Mutating a minibinder against primosomal replication protein N

The target was primosomal replication protein N from Candidatus Erwinia haradaeae: MKANWSILSGVVHREPRRIVSPSGIVHCQFLLEHHSENIEAGCNRRVWCWMPVVMSVPVPQEMPEFIIVGARLRVYGFLCCHKGRNGLHRIVLHAKNIELIESGDINGTLFPSS

The starting design was an 80-residue helical minibinder: MKASRDDLEFRELQLYLFLEEIKDPAKKSPAWAEIEEEAWAVIDKIGGQLDRPELSEDADEILRGAERIVRKVAEVQAAQ

Computed backbone of the complex, before any changes:
């Protein structure tokens, strides 16, 4: 089996868009905002990445309810290049598993923790 | 209502995902083959729009075309 396994953590940047395909598959599309720092060739590299993510769940399986704006997630999946016949392409992270690191506030408030 | 780049990106991925479902051998038919060709044409037009520094006046019609294809998929699926 050839390797294509990616793990990316980040915060859900914008309102996820959900749609049910005619085949009964629920697709949840969102943008994962990732920030980190790495040492690359002796230089500190600040990394900012806005990765398109899709999670696809066939009915009757349920889409995780915690995928909401502001949630901090760890996404496990594979990279897929989506391109038209004209050669332009877009890389998307297809999620196989998503772990909740820190919830977005379902009630619209994020306190009183401080 | 004006199409945004985010609307076009959303529909582009949606069409790609639907095309993978249509390629299922159990769904081979002339109706699916026609929808597949129309979807690829729209995907190419969306890519052309997103490659521009600003969306052209055609973006709204292209977006509506994508929405029509999604509806056609639903109609063919319901007929089976």

The site consisted of target strands and loops carrying several arginines. Binder helix 1 lay across the strands, from Arg17 and Gln29 to His82 and Arg90, and reached the Ser21 to Ser23 turn. Helix 3 met the target's Arg85 loop, and helix 4 touched its Pro22. All structures and outcomes here were predicted by computer, and none was tested experimentally.

Following the Glu21 to Arg mutation in helix 1, the complex showed impaired predicted binding. The glutamate had hydrogen bonded to target Ser21, Ser23 and His27. Arginine cannot replace a carboxylate as an acceptor, a likely cause, although the variant could not be placed reliably.

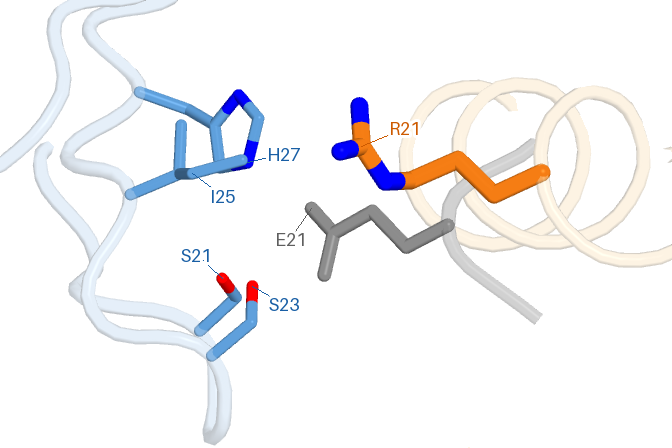
Glu21 to Arg near target Ser21, Ser23 and His27, with the old side chain gray, the new one orange and target residues blue. These views use one predicted model apiece and draw its polar contacts as dashes; the text follows the consensus of the predictions, so the two can differ.

Leu13 to Phe, also in helix 1, brought predicted binding down from the working design, still the starting sequence. Leucine had rested against target Gln29, His82 and Val92, and phenylalanine kept these and added Val54. The contacts did not explain the loss, though a rigid ring may have fitted less comfortably.

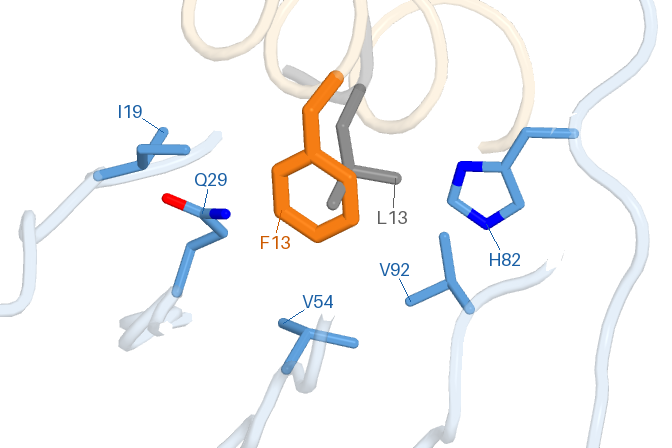
Leu13 to Phe among target Gln29, Val54, His82 and Val92.

With Glu9 to Ile and Leu13 to Arg in place, the binder was predicted to underperform the working design. Its position on the target became uncertain. The pair removed an acid that had paired with target Arg90 and put a charge where leucine had packed, so either could have been responsible.

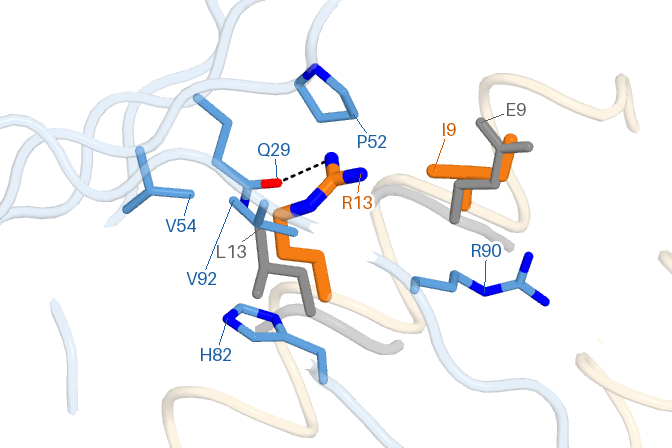
Leu13 to Arg and Glu9 to Ile near target Gln29, His82, Arg90 and Val92.

According to the model, Glu21 to Asn greatly decreased binding. No dependable binding geometry emerged. Asparagine is polar but shorter and uncharged, which suggested that polarity alone could not satisfy target Ser21, Ser23 and His27.

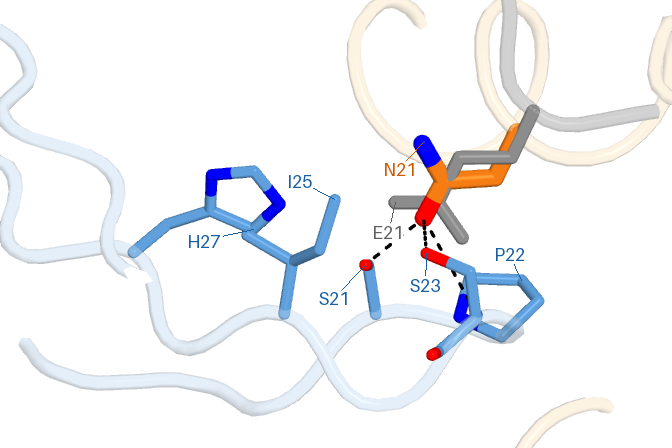
Glu21 to Asn beside target Ser21, Ser23 and His27.

The variant combining Leu13 to Pro with Trp40 to Tyr performed worse than the working design in the prediction. It too lacked a trustworthy placement. Trp40, in helix 3, had lain against target Gly84 and Arg85. Proline tends to break helices, making it the natural suspect, but the mutations were not separated.

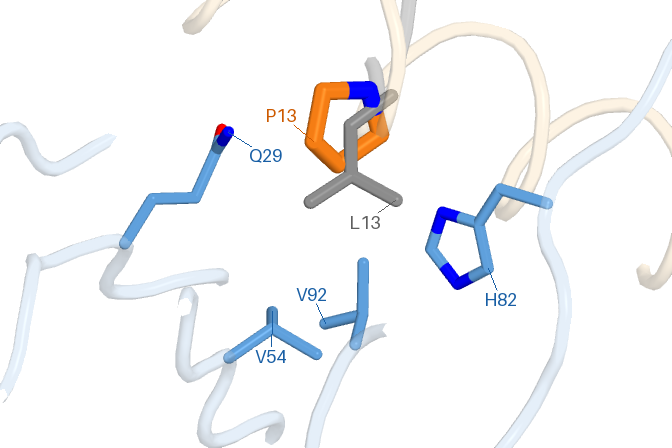
Leu13 to Pro near target Gln29, His82 and Val92.

Following Glu9 to Arg, modelled binding was essentially unchanged, and the mutation was not kept. The salt bridge to target Arg90 disappeared, and the arginine found no lasting partner. That bridge was apparently dispensable, perhaps because binder Glu12 also paired with Arg90.

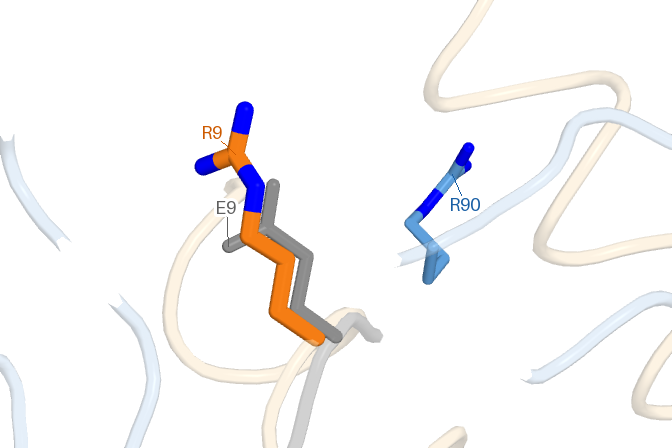
Glu9 to Arg beside target Arg90.

Asp44 to Lys in helix 3 lowered predicted binding. Aspartate had formed a salt bridge with target Arg85 and a hydrogen bond to its backbone. Lysine held no steady contact, and binder Trp40 lost its packing on Arg85. New contacts elsewhere, including binder Leu50 on target Arg90, evidently did not make up for loosening this loop.

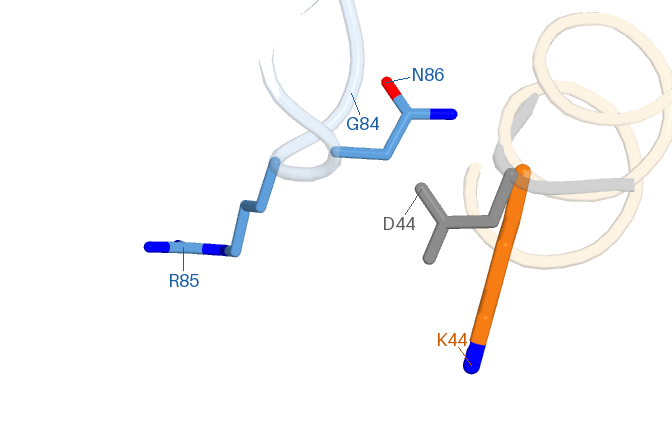
Asp44 to Lys by target Gly84, Arg85 and Asn86.

With Phe18 to Tyr and Trp40 to Tyr in place, the binder was predicted to far outperform the working design, and this variant took its place. Tyr18, in helix 1, sat on target Ser21 and Pro22 as phenylalanine had, while Tyr40 kept Arg85 but not Gly84. Binder Leu13 gained target Val54, binder Asp44 gained Asn86, and binder Glu9 stopped packing on Arg90. Tyrosine offers a ring with a polar tip, plausibly suiting these polar edges, but neither mutation could be credited alone.

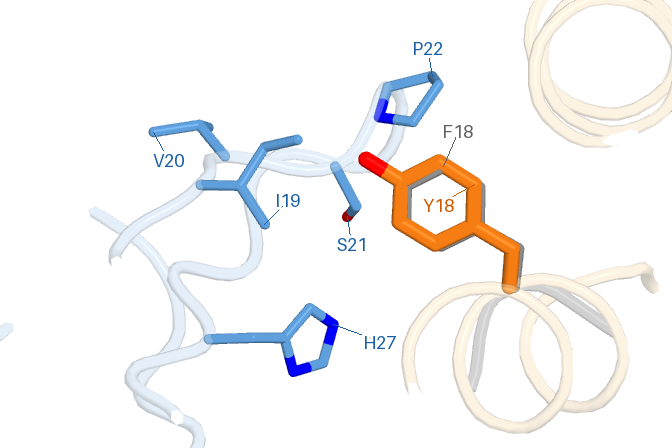
Phe18 to Tyr near target Ser21 and Pro22.

According to the model, Phe10 to Asp in helix 1 sharply decreased binding. The ring had covered target Arg17, Ile19 and Gln29. Aspartate kept the backbone hydrogen bond to Gln29 and formed salt bridges to Arg14 and Arg17, but binder Asp6 and Asp7 lost theirs to Arg17. The new acid seemed to displace existing pairings while giving up nonpolar packing.

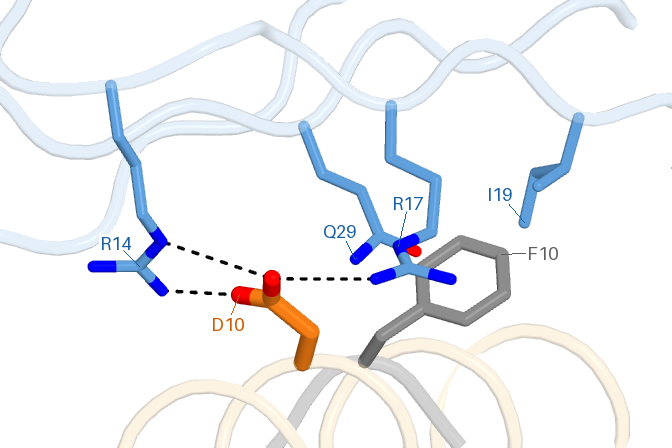
Phe10 to Asp among target Arg14, Arg17, Ile19 and Gln29.

The Glu20 to Asp variant, altered in helix 1, performed better in the prediction and became the working design. Glutamate had only grazed target His82, and aspartate made no persistent contact. Binder Gln14 picked up packing on target Ile19, but the contacts offered no clear explanation for the gain.

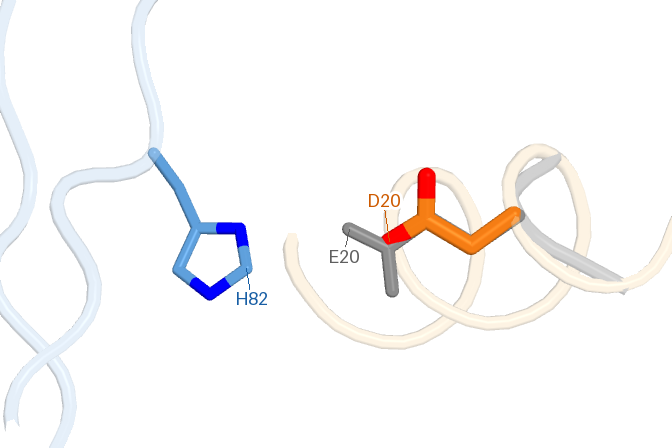
Glu20 to Asp near target His82.

Following Glu12 to Met and Glu21 to Tyr, predicted binding was badly impaired. Methionine traded the salt bridge with target Arg90 for packing. Tyrosine merely leaned on Ser23, abandoning the glutamate's hydrogen bonds and its packing on Ile25. Binder Phe10 also lost its backbone bond to target Gln29. The result fitted the earlier losses at position 21, though Met12 may have contributed.

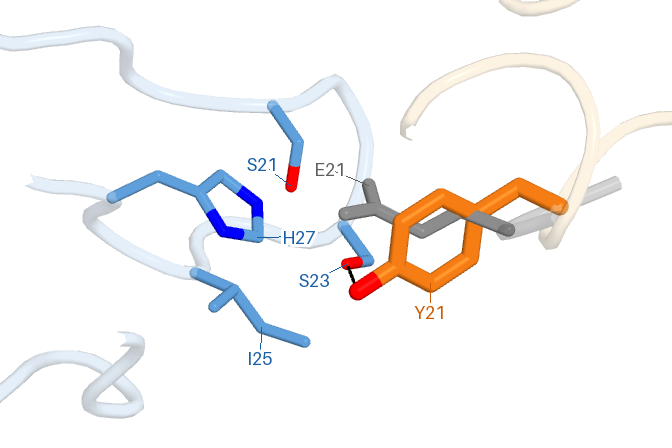
Glu21 to Tyr beside target Ser21, Ser23, Ile25 and His27.

Glu9 to Leu together with Glu21 to Arg sent predicted binding far below the working design. Glu9, by now paired with target Arg14, gave way to a leucine touching Leu31 and Arg90. Arg21 lay against target Pro22 and Ser23 without the glutamate's hydrogen bonds. Since Arg21 had already done poorly alone, it probably accounted for at least part of the drop.

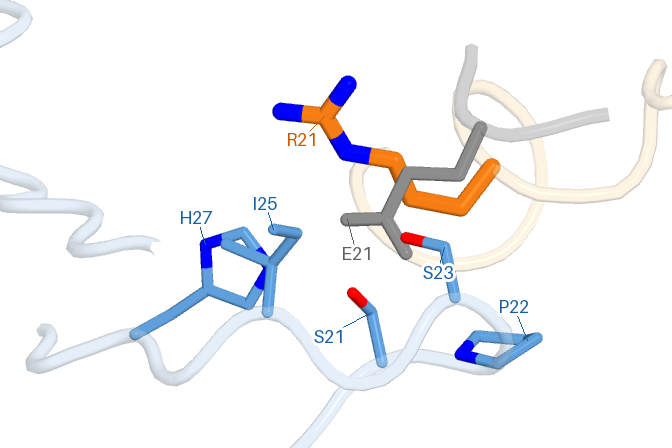
Glu21 to Arg near target Ser21, Pro22, Ser23 and His27.

With Phe10 to Asp in place, this time alongside Asp20, the binder was predicted to fall far short of the working design. Aspartate again paired with target Arg14 and Arg17 and even packed on Arg17, but no longer covered Ile19 or Gln29. As before, binder Asp6 lost Arg17 and binder Leu13 lost Val54, suggesting that the ring helped seat its neighbours.

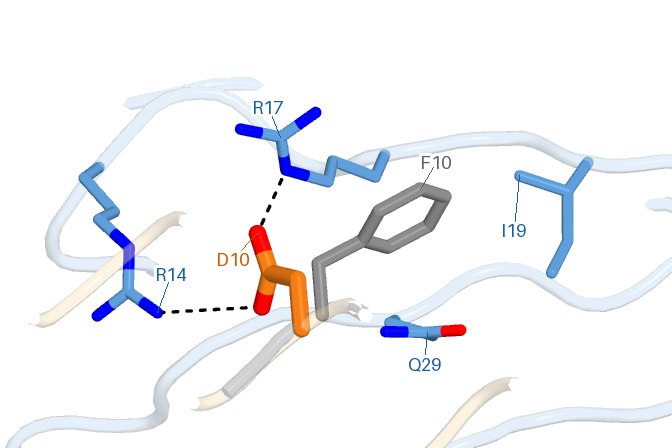
Phe10 to Asp by target Arg14, Arg17, Ile19 and Gln29.

According to the model, Tyr18 to Lys greatly decreased binding. The variant had no credible docked arrangement. Both phenylalanine and tyrosine had offered a flat face to target Ser21 and Pro22, and a flexible, charged chain was presumably a poor substitute.

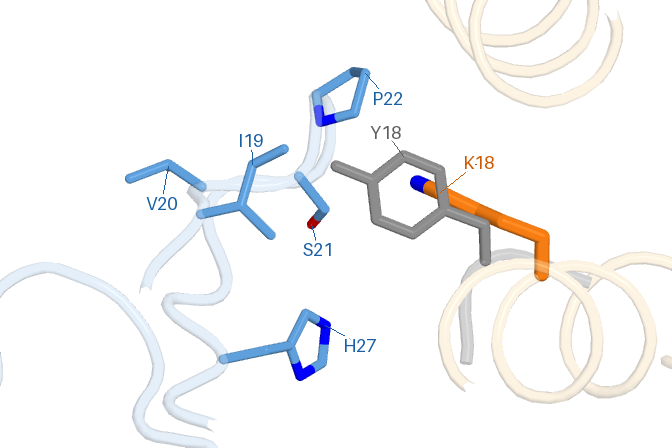
Tyr18 to Lys, laid onto the earlier design's pose, near target Ser21 and Pro22.

The Gly48 to Glu variant, altered in helix 3, performed better in the prediction and was carried forward as the working design. Glycine had just brushed target Leu88, and glutamate only lightly touched Asn86 and Leu88. However, binder Asp44 gained hydrogen bonds involving the backbone at target Asn86. Replacing glycine may have steadied the helix, and an acid may have suited the positively charged surroundings.

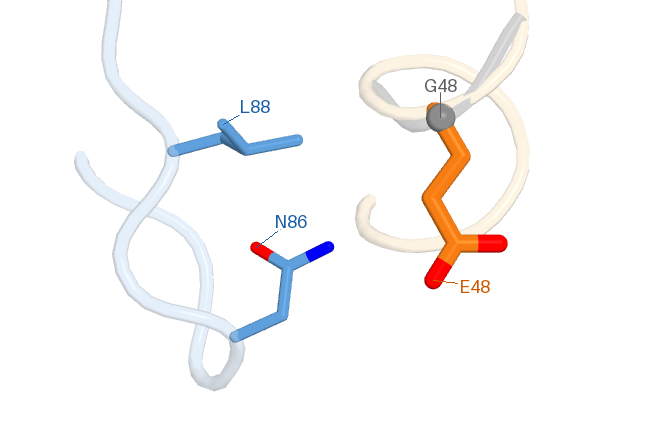
Gly48 to Glu near target Asn86 and Leu88.

Following Asp44 to Gln, the complex showed weaker predicted binding. Aspartate had packed against target Arg85 and Asn86 and hydrogen bonded to their backbone. Glutamine scarcely reached Asn86, and binder Glu37 lost its salt bridge to Arg85. Together with the lysine result, this suggested that the loop preferred a short, negatively charged side chain.

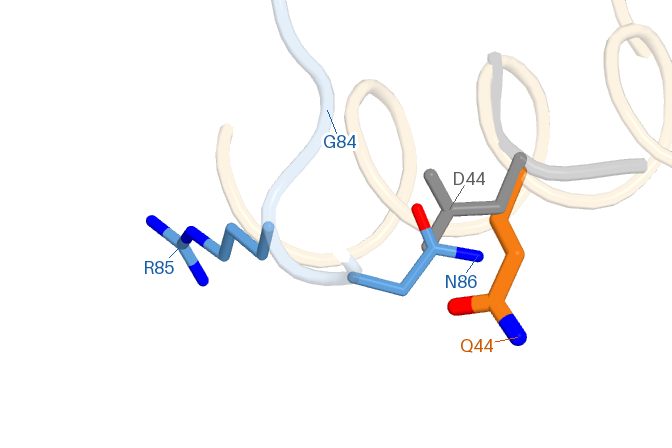
Asp44 to Gln by target Gly84, Arg85 and Asn86.

Glu9 to Pro combined with Glu21 to Asp brought predicted binding down steeply. Proline gave up the salt bridge to target Arg14 and may have distorted helix 1. Asp21 still hydrogen bonded to target Ser21 and Ser23 but lost His27 and Ile25, and binder Leu13 came off target His82. The shorter acid may have lacked reach, but its effect could not be separated from the proline's.

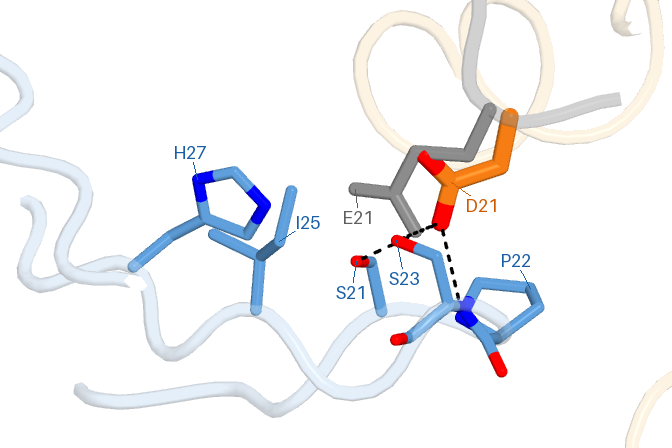
Glu21 to Asp beside target Ser21, Ser23, Ile25 and His27.

The best design overall carried Phe18 to Tyr, Glu20 to Asp, Trp40 to Tyr and Gly48 to Glu. It was predicted to bind far better than the start, with a confidently modelled interface.

Its sequence was: MKASRDDLEFRELQLYLYLDEIKDPAKKSPAWAEIEEEAYAVIDKIGEQLDRPELSEDADEILRGAERIVRKVAEVQAAQ

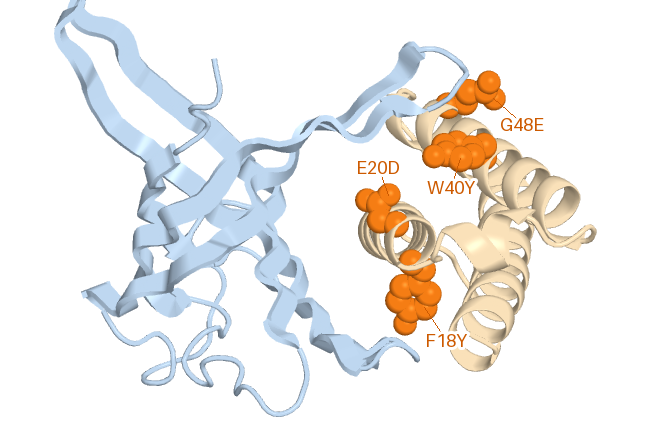
The final complex, with the target pale blue, the binder pale orange and side chains differing from the start as orange spheres.

For this target, the predictions favored an interface carried by binder helix 1. They favored an aromatic ring at position 10 over target Arg17, Ile19 and Gln29, leucine at 13 against Gln29, Val54, His82 and Val92, and a ring at 18 on Ser21 and Pro22. Glutamate at 21, bonding to target Ser21, Ser23 and His27, beat every variant that replaced it. In helix 3 they favored aspartate at 44 against the backbone of target Arg85 and Asn86. Tyrosines at 18 and 40 were favored as a pair, and Asp20 and Glu48 helped despite little direct contact.

Binder Asp6, Asp7, Glu9, Glu12 and Glu37 paired with target arginines in the final model, although Glu9 had been replaceable in the starting design. The predictions argued against swapping the packing rings for charges, even when salt bridges resulted, and against phenylalanine at 13, arginine or asparagine at 21, and lysine or glutamine at 44. Proline in helix 1 also looked best avoided, though it was only tried alongside other mutations.